User: An alanine on one strand of the target offers its backbone to a nanobody's CDR3 loop, and the two hydrogen-bond like neighboring strands of a sheet. The target is a PTS EIIA type-4 domain-containing protein from Gemmatimonadota.

Target sequence: MSDGVEQETPVRAIVAGHGTFASGIISAVDQITGRGGQFVAFSNTGLGLDDIQGTLAAALDASHARVIFTDLPAGSCTMAVRRMIRDRPGVLLVTGINLSLLLDFAMQDDADPAHAVQAALDRGRASMVVHGA

Starting nanobody: DVQLVESGGGSVQAGGSLRLSCAASGRTSSIWFMAWFRQAPGKEREFVVAINWSDGSASYADSVKGRFTISVDNAKDTVYLQMNSLKPEDTAVYYCAAVLLYSRGRVMYQYWGLGTQVTVSS

A model of the two together, with the target as the first chain:
Amino acid sequence: MSDGVEQETPVRAIVAGHGTFASGIISAVDQITGRGGQFVAFSNTGLGLDDIQGTLAAALDASHARVIFTDLPAGSCTMAVRRMIRDRPGVLLVTGINLSLLLDFAMQDDADPAHAVQAALDRGRASMVVHGA
Amino acid sequence: DVQLVESGGGSVQAGGSLRLSCAASGRTSSIWFMAWFRQAPGKEREFVVAINWSDGSASYADSVKGRFTISVDNAKDTVYLQMNSLKPEDTAVYYCAAVLLYSRGRVMYQYWGLGTQVTVSS
């Protein structure tokens, strides 16, 4: 009937971190929502700061992603991204992410990345509570 | 996996040119982009350039813009780096890297060649 060609989900964001942090958190988002396909996972294993910067910049250029999530507020991934985005207006960095943050981002269809990121950040922060007293 | 073999390195006087090649073999259909990095003695490895495997668009480090040009021949699974107006500070081992993106899981995997020496003398 129609061509039936399934469009590959556009890459909305890159997740970068240590070890299997990125692939692991994306797999959890995908298990819960089926929406993990909008992310590309990056691990810093074996890479120095400039390796990370160049590789992530090339990944942004090879996609339409405008958001990078990192596992920690500091460290090689975060520092590399901070250096790289100085020359790339419109690219946003969100550091120290958790699953609730990434889930909220994944469920939003907002075309404005800044609005989506802020909402996800608010949800991620709100999700960290202490029970018991 | 991919295997990467660099060639074309050597010695040249400042102002000269060299052309590097990186031939990829293995799961080359999964290559997302290819890149060159370099490491000078006593320094950390640094990014030089990347090229998108499918559309040929490239991103260069500021230090090489206007002097280096990358291209890809998908029929030969090979990337080339044309290096013009070479300077002594370009002296380094140049490493080819391939970044693969498997359609399932969308995890970036980075593979490295063994490197080729470029020496630029005054």

What surrounds that alanine?

Reply: All structures and binding effects here are computed by evaluating modelled interfaces, and none is measured. Numbering is sequential along each chain, with no antibody scheme. The alanine is target Ala41, paired with binder Arg106 and Met108. Beside its strand lies a target helix, where binder Trp32 and Phe33 cover Ala59 and framework Arg45 forms a salt bridge with Asp51.

User: Binder Asn52, in CDR2, only grazes target Ala62. What does N52S do?

Reply: It is strongly disfavored by the calculation, and the model finds no reliable pose. So faint a contact does not explain this. Asn52 may help hold its own loop in shape.

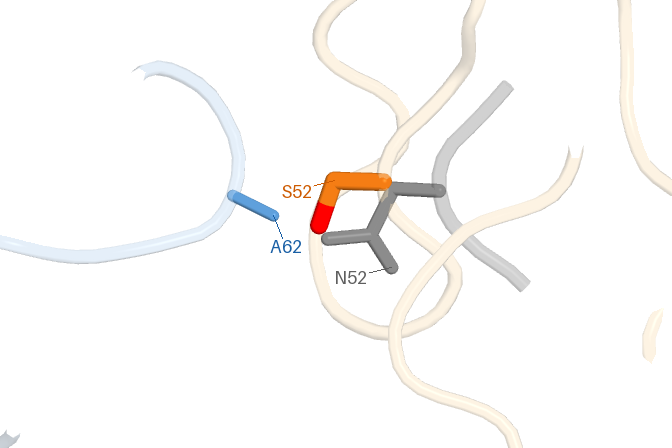
Binder change N52S near target Ala62, with the old side chain gray, the new one orange and target residues blue. Here and below, any dashes link polar atoms that lie close in one sampled model; the description keeps to bonds found in a majority of the models.

User: Binder Phe33, in CDR1, rests on target Ala58 and Ala59, while Ser59 in CDR2 hydrogen-bonds to target Asp61. How do F33Y and S59K fare together?

Reply: Computed binding goes down sharply, and the placement becomes uncertain. An added hydroxyl may suit the alanine patch poorly, or lysine may be too long to replace serine's hydrogen bond. The pair cannot separate these possibilities.

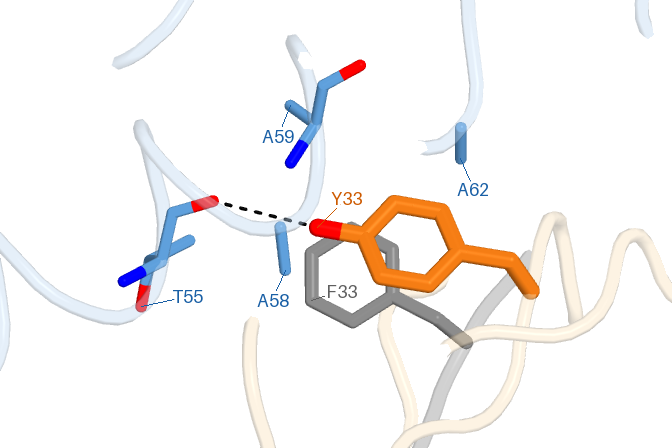
F33Y beside target Thr55, Ala58, Ala59 and Ala62.

User: What about F33N with R106Y? Besides its Ala41 pairing, binder Arg106 hydrogen-bonds to the backbone of target Thr9 and Gly37 and lies against Thr9, Phe39 and Val40.

Reply: This design is far inferior by the score, with no dependable pose. Asparagine cannot cover the two alanines as Phe33 does, and tyrosine lacks arginine's several hydrogen-bond donors. Either loss could be responsible.

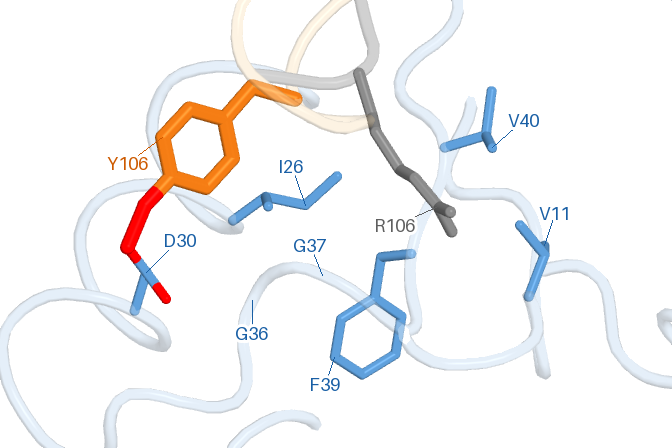
R106Y among target Val11, Gly37, Phe39 and Val40.

User: Binder Gly105 and Tyr109, both in CDR3, make no lasting contact with the target. What happens with G105V and Y109E?

Reply: The pair is favored by the calculation and becomes the baseline. Val105 now sits against target Ile26 and Ser27 on another helix, while Glu109 makes no stable contact. The added nonpolar packing is the likelier cause, though neither change is assessed alone.

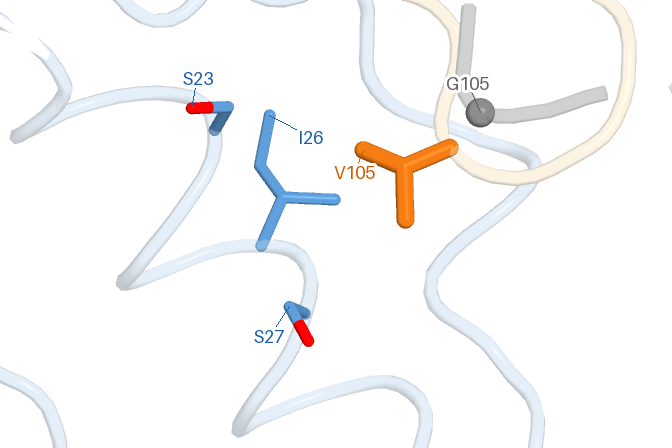
G105V with target Ser23, Ile26 and Ser27.

User: In CDR3, binder Val99 brushes target Thr55 and Val107 leans on target Ala41. How does V99I with V107S compare?

Reply: It is less likely to bind, by the model, so the baseline stays. Ile99 still only brushes Thr55, and Ser107 just reaches Ser23 and Ala41. Binder Gln110 also loses its hydrogen bond to Thr55, and Trp112 its contact with Asp51. Serine may be too small to cover Ala41, or the larger isoleucine may shift the loop.

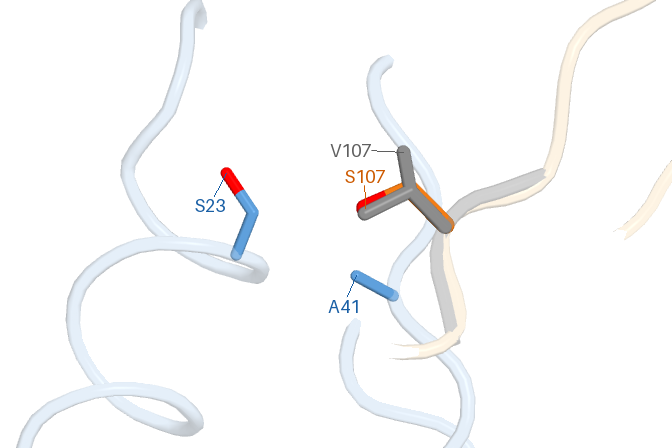
V107S near target Ser23 and Ala41.

User: In this baseline, binder Arg106 also has a salt bridge to target Glu8. What comes of R106T together with N52S, at the residue grazing target Ala62?

Reply: The combination is predicted to be very damaging, and no convincing complex emerges. Threonine is too short and uncharged to reproduce arginine's contacts. But N52S alone has a similar effect on the starting design, so this says little about threonine itself.

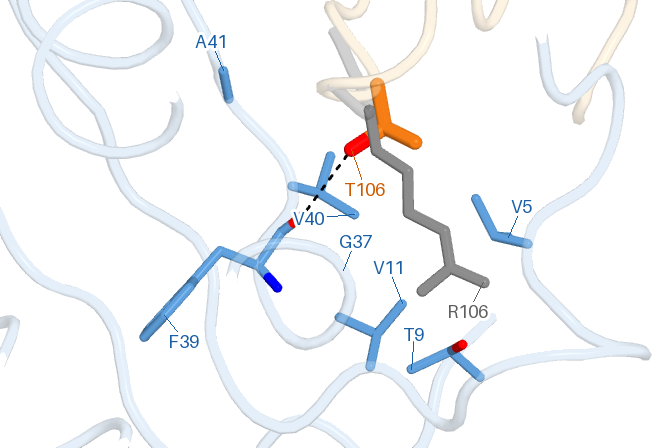
R106T with target Thr9, Gly37, Val40 and Ala41.

User: And R106Y alone, replacing the arginine that reaches target Glu8, Thr9 and Gly37?

Reply: Computed binding falls steeply, and the model cannot settle on a pose. Here the loss belongs to one change. Tyrosine could in principle keep the backbone pairing with Ala41, so the side chain probably matters: arginine is long, flexible and positive, which suits backbone carbonyls and a nearby acid.

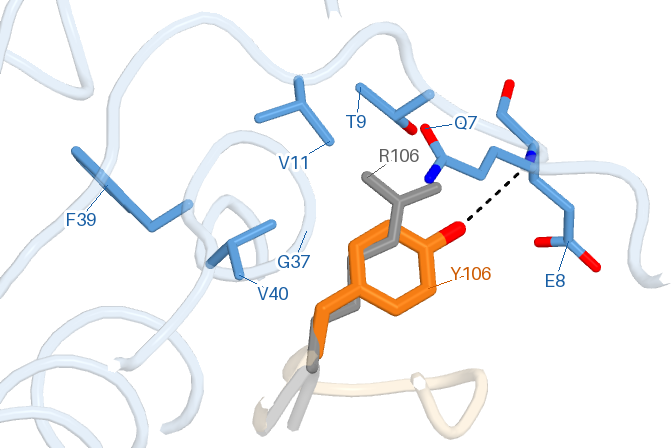
R106Y near target Gln7, Glu8, Thr9 and Gly37.

User: Binder Gln110, late in CDR3, hydrogen-bonds to target Thr55. What is the effect of Q110I?

Reply: It is predicted to be advantageous, and it joins the baseline. Ile110 gives up the hydrogen bond and packs against target Leu47, while binder Phe47 regains a backbone hydrogen bond to target Asp50. Covering a leucine is plausibly worth more than a polar bond that water can also supply.

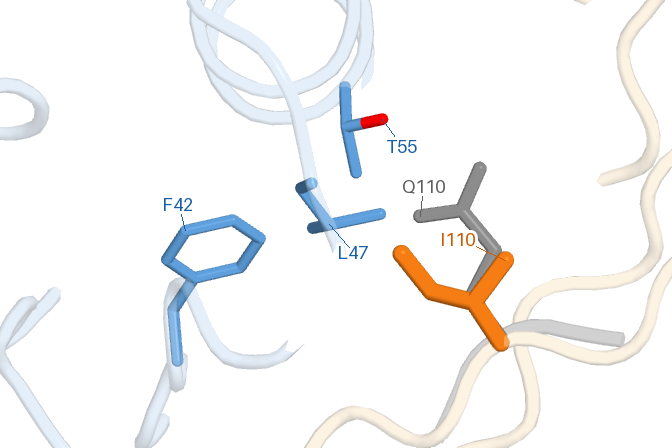
Q110I with target Phe42, Leu47 and Thr55.

User: Binder Trp32, in CDR1, spans target Val40, Ala59, Ala62 and Ser63, and Ile110 meets Leu47. What do W32V and I110M do?

Reply: They make the nanobody much less likely to bind, by the model, and leave it without a trustworthy pose. Valine cannot stretch from strand to helix as the indole ring does. That is the natural suspect, although the more flexible methionine may contribute.

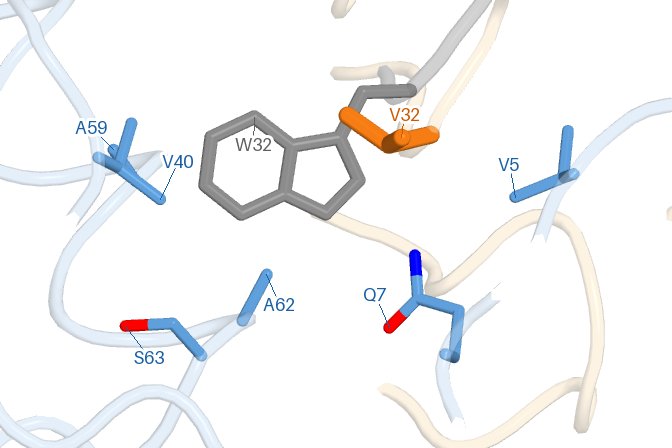
W32V beside target Val40, Ala59, Ala62 and Ser63.

User: Binder Ser103, in CDR3, has no regular target contact, and Val107 lies on target Ala41. How about S103G with V107T?

Reply: This design is superior by the score, and both changes are carried forward. Thr107 keeps the packing on Ala41, and Gly103 stays clear of the target, so the contacts do not account for the gain. Threonine retains valine's branched shape, which serine lacks, and glycine may ease the loop's turn.

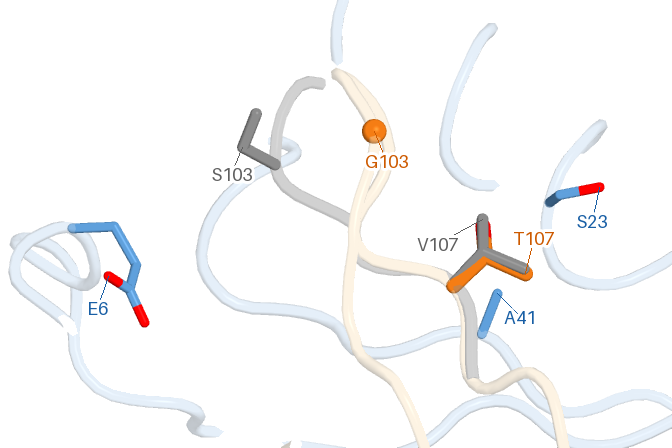
V107T and S103G, shown with target Glu6, Ser23 and Ala41.

User: Binder Trp53, in CDR2, has no consistent contact with the target. What does W53H do?

Reply: It is predicted to be tolerated, with about the same result, and the baseline keeps tryptophan. His53 makes no consistent contact either, which fits a position outside the interface.

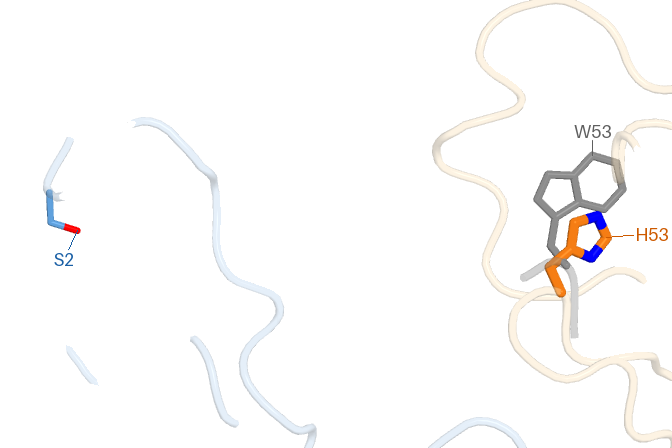
W53H with target Ser2.

User: Binder Val99 touches target Thr55 only lightly. What about V99P?

Reply: Computed binding goes down, so valine stays. Pro99 loses that light contact, and binder Met108 shifts from target Ala59 to Thr55. Proline restricts the backbone and lacks an amide hydrogen, so it may distort the base of CDR3.

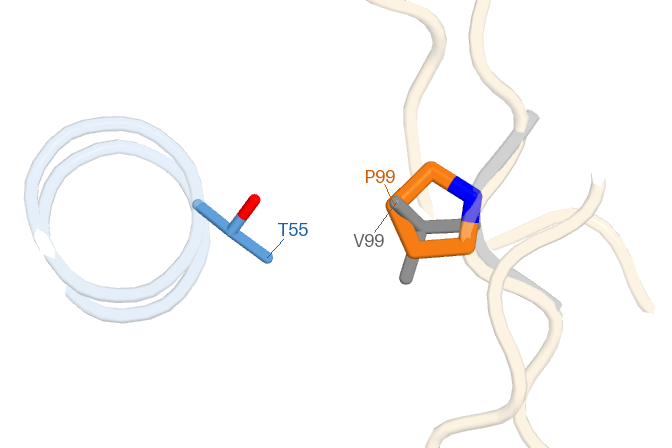
V99P near target Thr55.

User: Binder Phe33 covers target Ala58 and Ala59, and Leu101 in CDR3 contacts Val40. How does F33Y fare with L101F?

Reply: The calculation disfavors it heavily. Yet Tyr33 keeps both alanines and adds a hydrogen bond to the Thr55 backbone, and Phe101 still contacts Val40. The contacts give no clear explanation. Crowding by either larger side chain is possible, and an extra hydrogen bond does not guarantee better predicted binding.

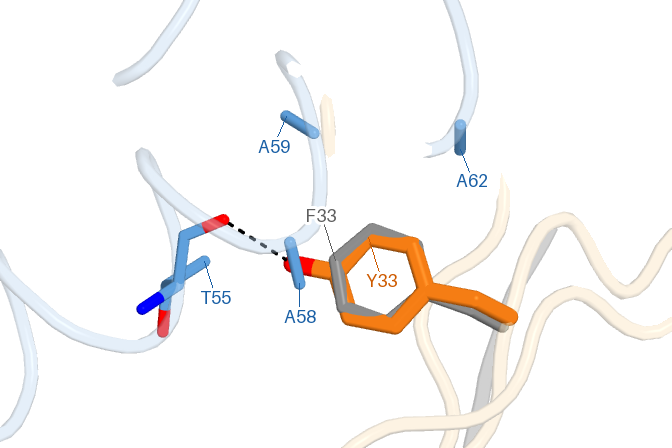
F33Y against target Thr55, Ala58, Ala59 and Ala62.

User: Suppose F33S replaces that ring over the target's alanines, along with S54A at a CDR2 position lacking steady contact?

Reply: The result is greatly inferior by the score. Ser33 hardly reaches Ala58, Ala54 stays off the target, and binder Ile110 leaves Leu47. Binder Phe37 and Ala50 gain packing on target Gly54 and Ala58, and Asn52 bonds to the Ala62 backbone. The nanobody seems to resettle around the missing ring without making up for it.

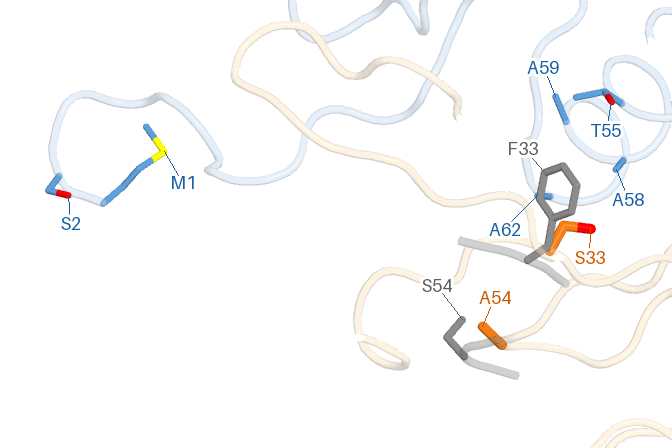
F33S and S54A, shown with target Thr55, Ala58, Ala59 and Ala62.

User: In CDR3, binder Leu101 sits on target Val40 and Arg104 forms a salt bridge with target Asp30. What follows from L101R and R104H?

Reply: They are predicted to be damaging, and neither is kept. Arg101 still lies against Val40, but brings a charge to a nonpolar contact. His104 makes a hydrogen bond to Asp30 in place of the salt bridge. Either could explain the decline.

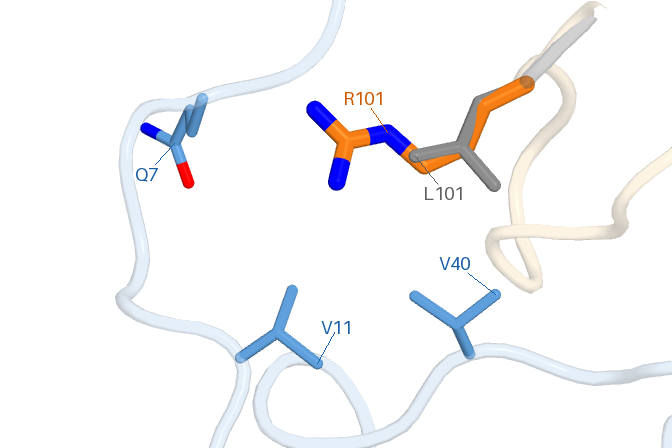
L101R near target Gln7, Val11 and Val40.

User: Binder Met108 pairs with the Ala41 backbone and nestles among target Val40, Phe42 and Ala59. What about M108E, with F33L at the ring over Ala58 and Ala59?

Reply: By the model, binding becomes far less likely, and no pose is credible. Glutamate would bury a charge among hydrophobic side chains, which is usually costly. Leucine also offers less surface than phenylalanine, so the cause may be shared.

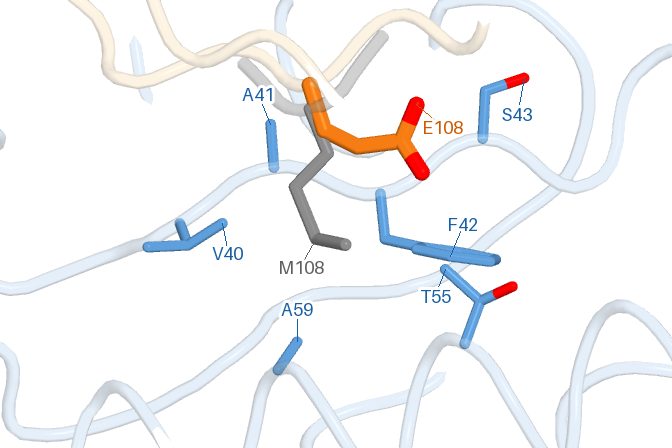
M108E among target Val40, Ala41, Phe42 and Ala59.

User: And F33W at the same ring on the alanines, with D55H at a CDR2 position that has no stable target contact?

Reply: Computed binding drops a long way. Trp33 covers target Thr55 as well as both alanines, and His55 remains off the target. Binder Ser59 gains packing on Asp61, while Phe37 loses Asp51. The bulkier ring may nudge the framework away from the helix, though an effect of D55H cannot be excluded.

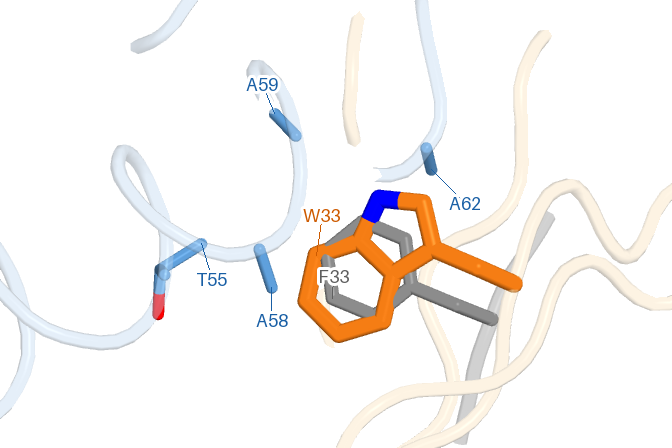
F33W against target Thr55, Ala58, Ala59 and Ala62.

User: Which design is best overall?

Reply: The one carrying S103G, G105V, V107T, Y109E and Q110I, all in CDR3. It is far superior to the start by the score, and its interface is modelled with confidence.

Final sequence: DVQLVESGGGSVQAGGSLRLSCAASGRTSSIWFMAWFRQAPGKEREFVVAINWSDGSASYADSVKGRFTISVDNAKDTVYLQMNSLKPEDTAVYYCAAVLLYGRVRTMEIYWGLGTQVTVSS

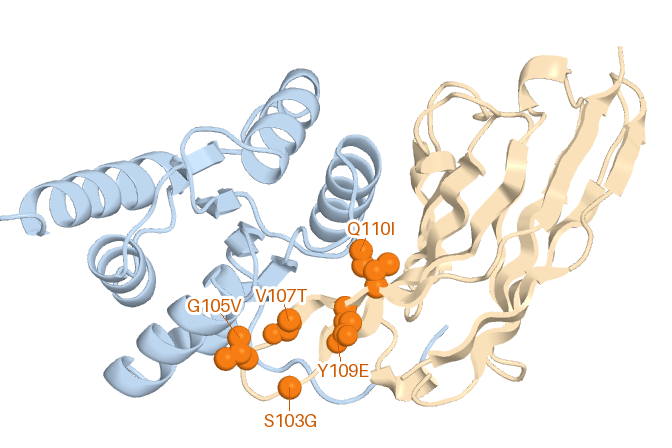
The whole final complex, with the target pale blue, the binder pale orange and side chains that differ from the start as orange spheres.

User: What does this target want from a binder?

Reply: The predictions favor a CDR3 whose backbone pairs with target Ala41 at binder positions 106 and 108. They favor arginine at 106, which in the final model bonds to target Gln7 and the backbone of Thr9 and Gly37. Nonpolar side chains line the rest of the loop: Leu101 on target Val40, Val105 on Ser23, Ile26 and Ser27, Met108 among Val40, Phe42 and Ala59, and Ile110 on Leu47. A branched residue at 107 covers Ala41.

Over the target's alanine-rich helix, the favored designs keep Trp32 and Phe33. Every design that replaces Phe33 is strongly disfavored, though each carries a second change. Around this core, binder Arg45, Arg104 and Ser59 meet target Asp51, Asp30 and Asp61.

The predictions argue most directly against serine at binder position 52, proline at 99 and tyrosine at 106. Paired changes also caution against shrinking Trp32, placing a charge at 101 or 108, and giving up the Arg104 salt bridge.